# Fitting a helical minibinder to a β-sheet surface

An exposed β-sheet offers a binder little to enclose. Nonpolar side chains lie among charged and polar ones, so a partner must cover the former while accommodating the latter. This was the problem posed to a 70-residue minibinder by a putative auto-transporter adhesin head GIN domain-containing protein from Sphingomonadales. All structures and binding outcomes here were computed, and none came from an assay.

Target sequence: MHDHRHGTGQGALRALIAASVAVASPAVAATRGYTITSFDAIRVDAPVIVILTTGEGASARAQGDQGALDRLQVNVSGRSLSITMDRLRPGEKSVGAPTLRLSTGMVDRVMLTGGGSVLVNRLKGLRGQIVLGGNGDVEIADVQLDRIDLMLAGGGRATLAGRSGVANIHVNGPGAVAAEGLRARQADISNDGPGSVALTAEVTAKIVASGSGDVTVDGKPACTVDNRGTGRILCGGVPY

Starting binder: FHFEFRPVESDEDFQRQLKELLDRFADAWFSGGVDPDEALEQLRRLQEELRREYREQQARERRRNGHGRN

Folding the sequences together gives this model.
Amino acid sequence: MHDHRHGTGQGALRALIAASVAVASPAVAATRGYTITSFDAIRVDAPVIVILTTGEGASARAQGDQGALDRLQVNVSGRSLSITMDRLRPGEKSVGAPTLRLSTGMVDRVMLTGGGSVLVNRLKGLRGQIVLGGNGDVEIADVQLDRIDLMLAGGGRATLAGRSGVANIHVNGPGAVAAEGLRARQADISNDGPGSVALTAEVTAKIVASGSGDVTVDGKPACTVDNRGTGRILCGGVPY
Amino acid sequence: FHFEFRPVESDEDFQRQLKELLDRFADAWFSGGVDPDEALEQLRRLQEELRREYREQQARERRRNGHGRN
Repeated sequence: MHDHRHGTGQGALRALIAASVAVASPAVAATRGYTITSFDAIRVDAPVIVILTTGEGASARAQGDQGALDRLQVNVSGRSLSITMDRLRPGEKSVGAPTLRLSTGMVDRVMLTGGGSVLVNRLKGLRGQIVLGGNGDVEIADVQLDRIDLMLAGGGRATLAGRSGVANIHVNGPGAVAAEGLRARQADISNDGPGSVALTAEVTAKIVASGSGDVTVDGKPACTVDNRGTGRILCGGVPY
Repeated sequence: FHFEFRPVESDEDFQRQLKELLDRFADAWFSGGVDPDEALEQLRRLQEELRREYREQQARERRRNGHGRN
């Protein structure tokens, strides 16, 4: 600061706190580049934070603790990118998840297992298909698709925003689809279990619900609802 | 692609079979040797069946453990 606190605070107490921080000193993140070819499908089976930019040339760069980067495997086979992490060796301690920044032209298939996360800036085109298994997170920030298919198995979370012609959503388990920001002309939803689904439909919504989870479809669609469970189903502001 | 169910014996067995199903699906879905739409639809059907087996296992356990209420 400052008068005394600024001078004194940066001096003795900050020096002592800095010594304590030195005890925790592996703070410098490593960076690793990968030479990859163009891909249109991505499989992530690892606790990795993936940030994917579409509409650009193919690239891959990771940041994180050196130990995590040493375990990170990034491979292209055909047009599919596969991301895994080697298991920890006996006696190795887990470190934070690495971040992998990717780019490519178009992507039409995304699969996440292993508890990581995938953030995609935009999916554009005719079709996009997303499978989320386990407890990770997928986010598509801007959907511009004629059709989007989403399968959620497990306790993870899928977040979608943008527009589609058709949204076909299947949730099996305790996970959540947070897609209030997705406007679909036609929504087809199957929710089996305690998980939840939220989205917006413009023309039609068909909902089949089994179990205790809630389904909310905003907008003013023509709703067809088959509620075989105990969850709250709200479609076009009307409970079913 | 093909996946053969075994009876679900426990919560842990269900999770193990689900992981096996997702791994087999991923191998097919990303291989280029199958129609991705057909593989995804097959996954939906197989996962529904696996959960049905799991509910049946849970129902069997409730019948065995129901003596305290009936």

The binder's first helix lay across target R43, R109 and M111, and its second ran from target R127 past M151 to D192. Each trial introduced mutations into the best binder so far, called the template, and was judged against it.

## Trial 1: F25N

Carrying F25N, the binder was predicted to bind far more weakly than the template. Binder F25 had covered target M111 and V131, whereas the variant could not be placed reliably. A small polar amide was probably a poor match for these nonpolar side chains.

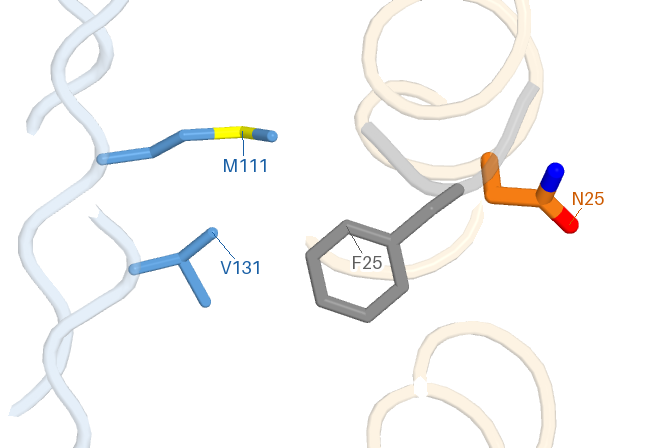
F25N beside target M111 and V131, with the old side chain gray, the new one orange and target residues blue. Throughout, dashed lines are the polar contacts of just the one model drawn; a bond that most other predictions lack is treated as absent in the text.

## Trial 2: F30W

F30W left the design a much weaker binder in the prediction. Binder F30 had nestled among target A41, I42, R43, S80 and M111, with a backbone hydrogen bond to S80. No dependable binding mode emerged with tryptophan, suggesting that its larger ring did not fit.

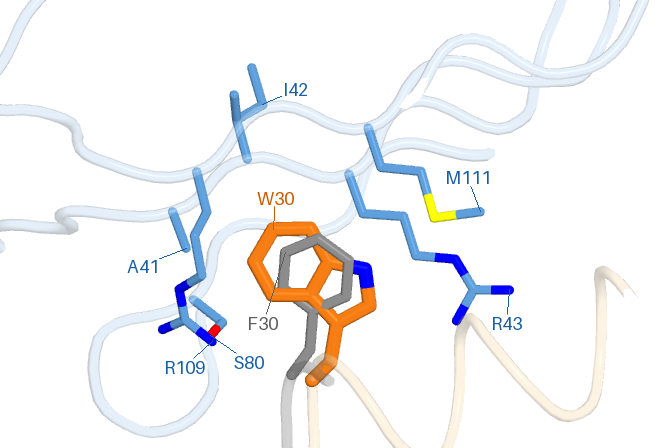
F30W among target A41, I42, R43, S80, R109 and M111.

## Trial 3: W29L

Under W29L, predicted binding was far worse. Binder W29 had contacted target R109, M111, Q129 and V131 and made a backbone hydrogen bond to R109. The variant's placement was uncertain. Leucine, although nonpolar, presumably could not span the same surface.

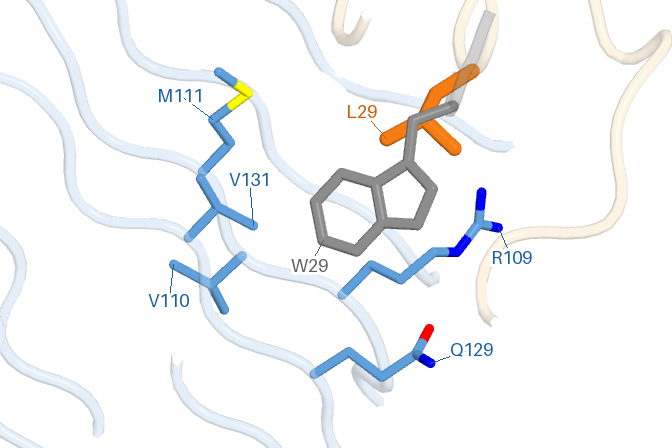
W29L laid onto the earlier pose, with target R109, M111, Q129 and V131.

## Trial 4: D23R

With D23R, the binder was expected to bind more strongly, and it became the template. Binder D23 had formed a salt bridge with target R43 but also sat near the like charge of target D45. The arginine only grazed R43, so relief of repulsion may have outweighed the lost salt bridge.

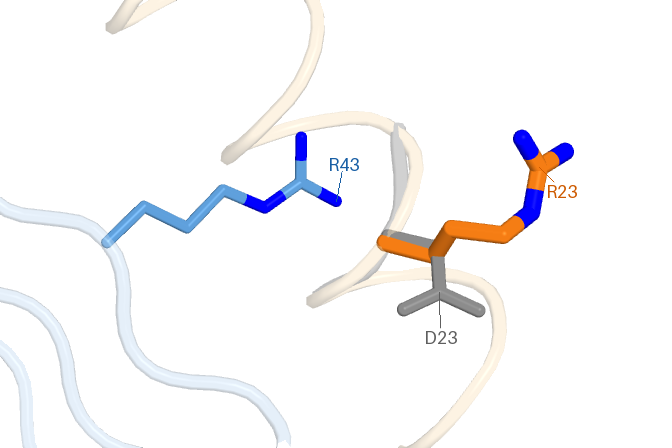
D23R beside target R43.

## Trial 5: L43I

L43I made the design a far weaker predicted binder. Binder L43, on the second helix, had rested against target V131 and M151, and the variant found no convincing position. Isoleucine has the same volume but branches nearer the backbone, which suggested that shape mattered here.

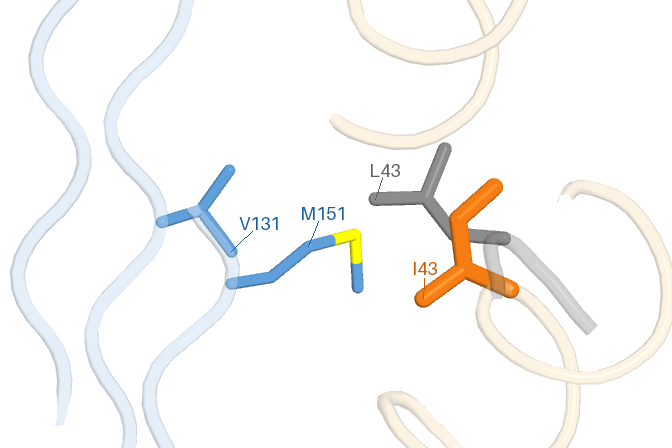
L43I beside target V131 and M151.

## Trial 6: R23W+W29N

Under R23W+W29N, modelled binding was much worse. Binder W23 lay against target R43 and M111, while binder N29 traded the former indole's contacts for a backbone hydrogen bond to target R127. The binder shifted: its K19 reached target D45 and T113, but its L22 and F25 lost their nonpolar contacts. The cost could not be divided between the mutations.

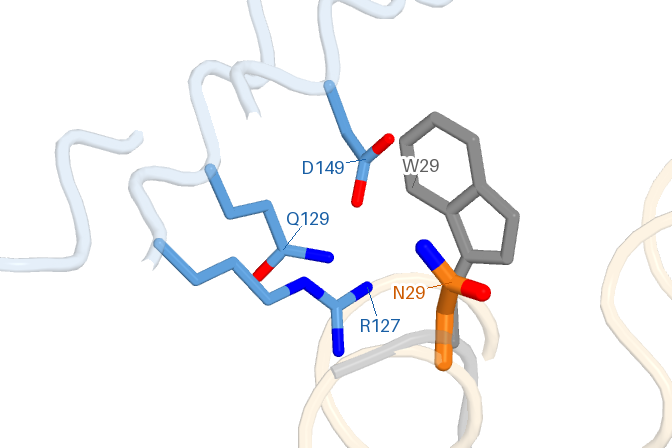
W29N with target R127, Q129 and D149, the old binder laid onto the new pose.

## Trial 7: W29D

Carrying W29D, the binder was predicted to be far weaker, and its position on the target was unresolved. Aspartate might in principle pair with target R109, but it probably could not replace a broad ring over target M111 and V131.

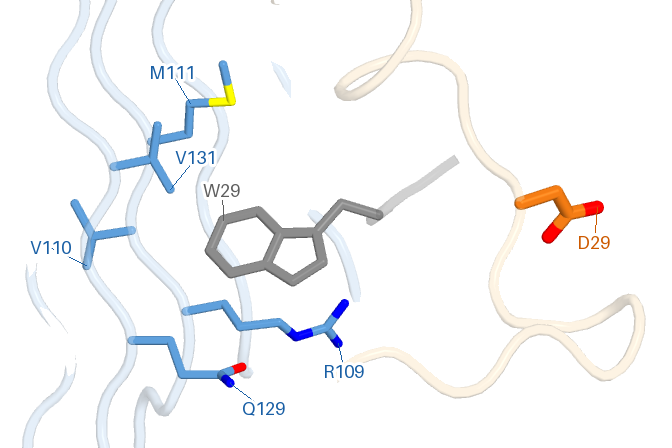
W29D laid onto the earlier pose, with target R109, M111, Q129 and V131.

## Trial 8: W29Q+Q47T

W29Q+Q47T left the binder with much lower computed affinity. Binder Q29 held on to target R109 and hydrogen-bonded to target Q129, but no longer covered M111 or V131. Binder residue 47 exchanged packing against target A153 and N172 for contact with M151 and a backbone hydrogen bond to N172, while binder R44 lost target M151. The missing indole was a plausible cause, although neither mutation was tested alone.

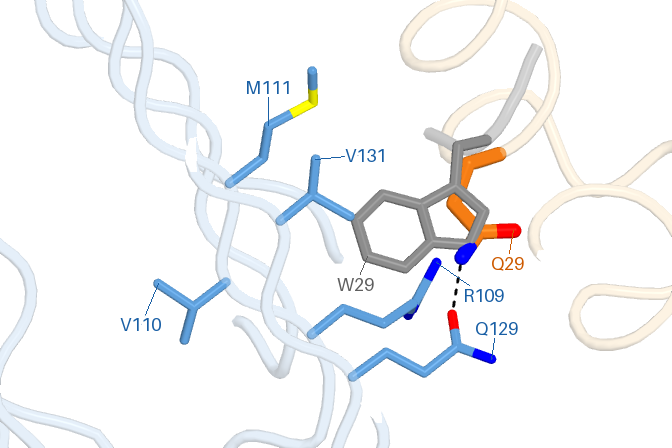
W29Q with target R109, M111, Q129 and V131.

## Trial 9: D27Q+R51Y

Under D27Q+R51Y, predicted binding was essentially unaffected, and the template was retained. Salt bridges from binder D27 to target R43 and from binder R51 to target D192 disappeared. The glutamine found no lasting partner, while the tyrosine lay along target N172, G173, D192 and G193. The mutations could have been individually neutral or could have offset each other.

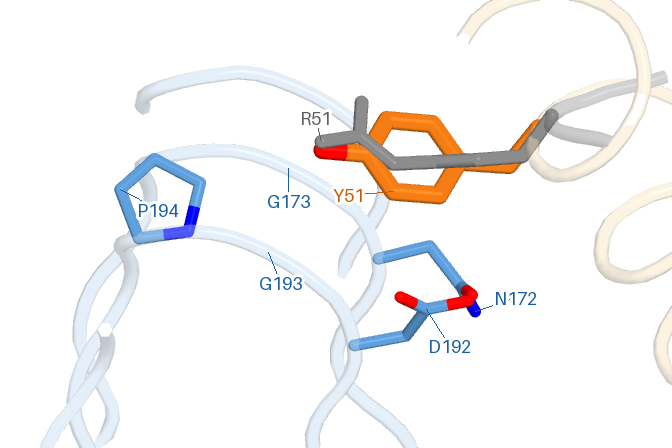
R51Y beside target N172, G173, D192 and G193.

## Trial 10: L22Y

With L22Y, the binder was expected to bind far less well. Binder L22 had touched target M111. The tyrosine also reached target V131, but binder L43 lost its contact with that valine. The larger ring may have crowded out its neighbour, despite added contacts by binder W29 and F30.

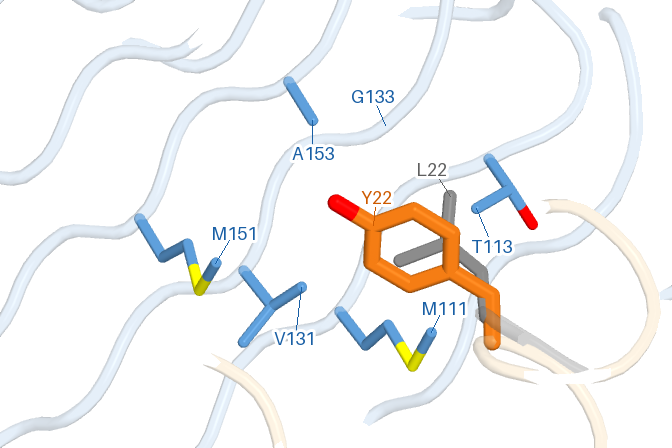
L22Y with target M111, T113, V131 and M151.

## Trial 11: A26Y

A26Y left the design a much weaker binder in the model. Binder A26 had sat against target R43 and M111, and no reliable complex was obtained with tyrosine. A space suited to a methyl group probably could not admit a ring.

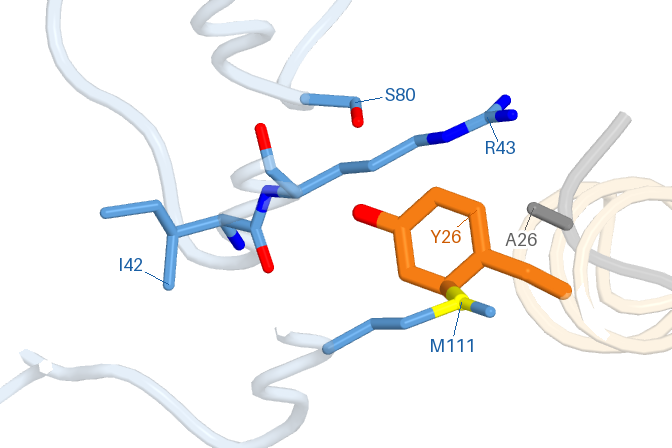
A26Y among target I42, R43, S80 and M111.

## Trial 12: L43P+R55G

Under L43P+R55G, computed binding was far worse, with no well-defined complex. The mutations removed the leucine that met target V131 and M151 and the arginine that paired with target D192. Proline and glycine also tend to destabilize helices, so either could have contributed.

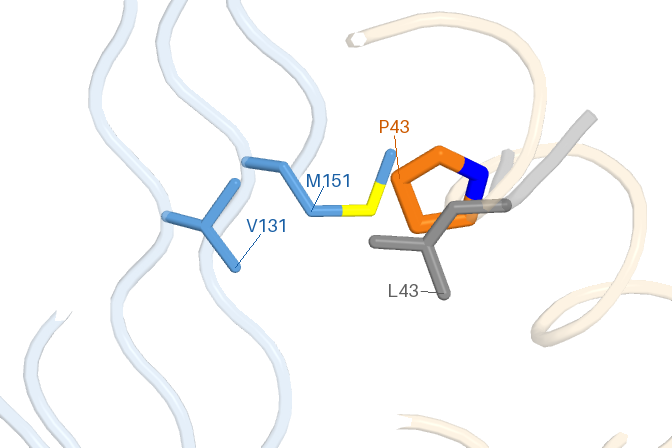
L43P laid onto the earlier pose, with target V131 and M151.

## Trial 13: L40N

Carrying L40N, the binder was predicted to be much weaker. Binder L40 had leaned on target Q129 and D149, whereas the variant could not be positioned with confidence. Although those partners are polar, leucine may have fitted against their carbon segments in a way that asparagine could not.

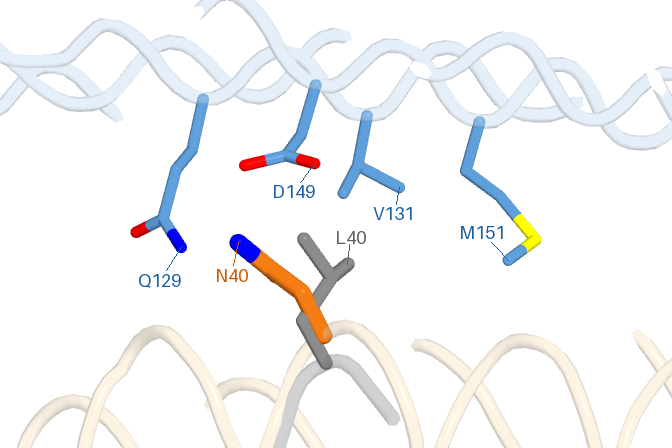
L40N among target Q129, V131, D149 and M151.

## Trial 14: R23E

R23E left the design a weaker predicted binder. Both side chains merely brushed target R43, so direct contacts did not explain the difference. The result was consistent with trial 4, however, in disfavouring negative charge at binder position 23.

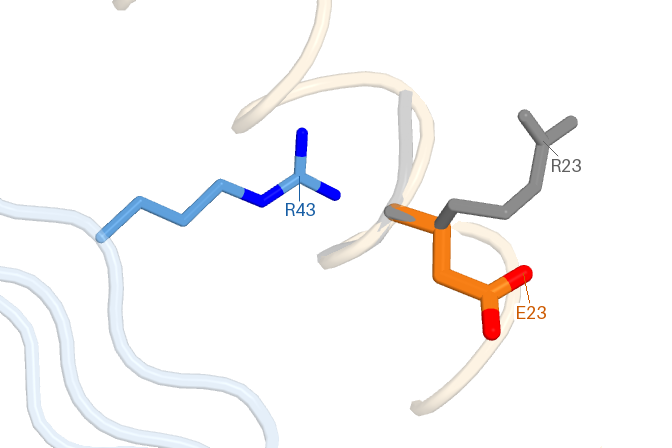
R23E beside target R43.

## Trial 15: F25V

Under F25V, modelled binding was much worse, and the binding mode was uncertain. Valine kept the position nonpolar yet fared poorly, as asparagine had. Binder F25 therefore seemed to need its size to reach target M111 and V131.

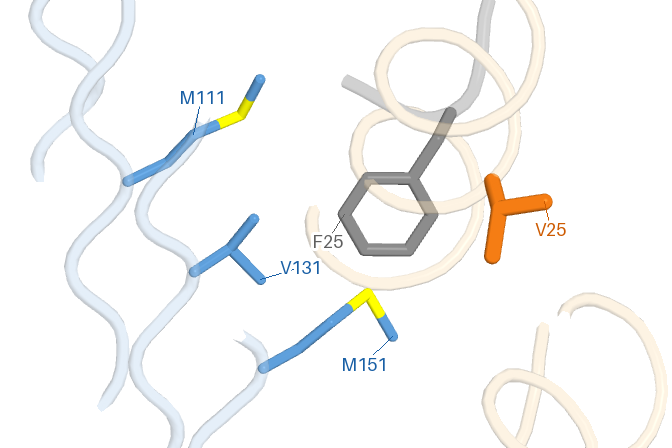
F25V beside target M111, V131 and M151.

## Trial 16: F30G

With F30G, the binder was expected to be far weaker. The ring that had occupied the surface between target A41, R43, S80 and M111 was gone, and no trustworthy placement remained. Together with F30W, this suggested a site closely matched to phenylalanine.

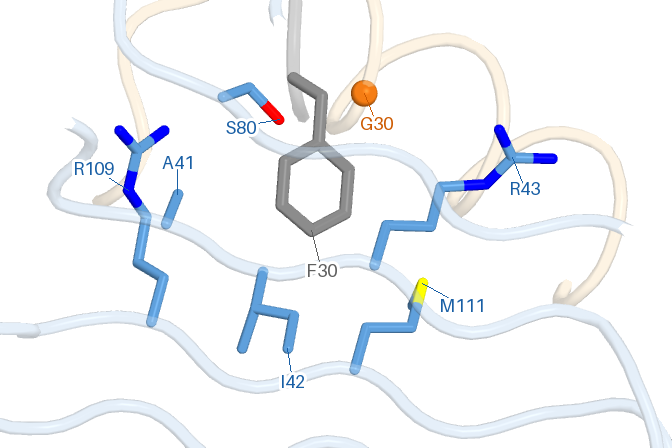
F30G among target A41, I42, R43, S80, R109 and M111.

## Trial 17: R51Y

R51Y made the design a stronger predicted binder, and it became the template. The tyrosine again gave up the salt bridge to target D192 and spread over target N172, G173, D192 and G193. Glycines leave the backbone exposed, which may have suited a flat ring. Trial 9 differed only by D27Q, implying that this mutation had cancelled the gain, probably by breaking the salt bridge to target R43.

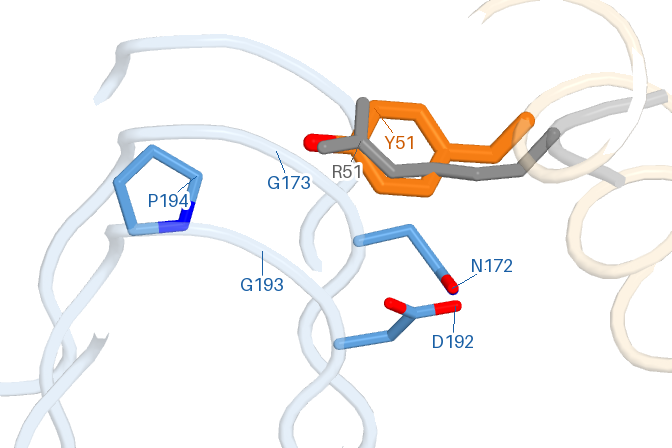
R51Y beside target N172, G173, D192 and G193.

## Trial 18: E48D+Q57F

Under E48D+Q57F, predicted binding was better, and both mutations were kept. Binder E48 had scarcely engaged target H170, N172 and S190, whereas the shorter aspartate hydrogen-bonded to H170 and N172, despite the nearby like charge of target D192. Binder Y51 left target D192 and G193 and gained a hydrogen bond to the backbone of target G154. Binder residue 57 made no persistent contact before or after, so E48D was the likelier contributor, but it was not tested alone.

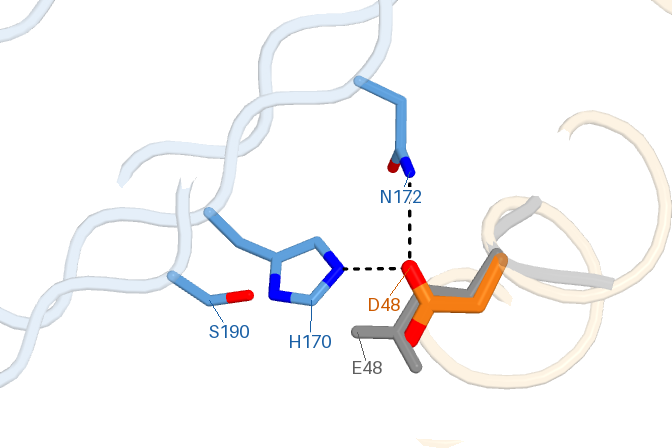
E48D beside target H170, N172 and S190.

## What the target wanted from a binder

The best design carried D23R+E48D+R51Y+Q57F. It had a confidently modelled interface and was predicted to bind far better than the starting binder.

Final binder: FHFEFRPVESDEDFQRQLKELLRRFADAWFSGGVDPDEALEQLRRLQDELYREYREFQARERRRNGHGRN

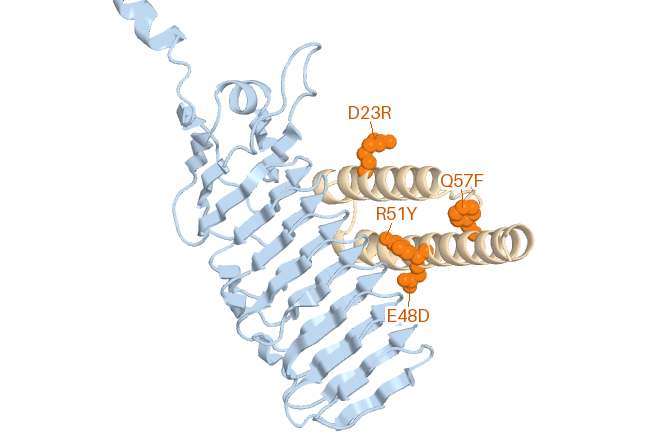
The final complex, with the target pale blue, the binder pale orange and side chains that differ from the start as orange spheres.

The predictions favoured a closely fitted nonpolar core over target M111, V131 and M151. On the binder's first helix, this meant leucine at 22, phenylalanine at 25 and 30, a small alanine at 26 and a broad tryptophan at 29. On the second, it meant leucine at 40 and 43.

Around that core, they favoured arginine over an acid at binder position 23, an aspartate at 27 facing target R43, and tyrosine at 51 beside target N172 and G173. A short hydrogen-bond acceptor at binder position 48 probably helped. Salt bridges from binder D37 to target R127 and from binder R55 to target D192 persisted, although their contributions were never isolated.

The changes to avoid, according to the predictions, were those that shrank, enlarged, rebranched or added polarity to a core side chain, even when the replacement was as similar as isoleucine is to leucine.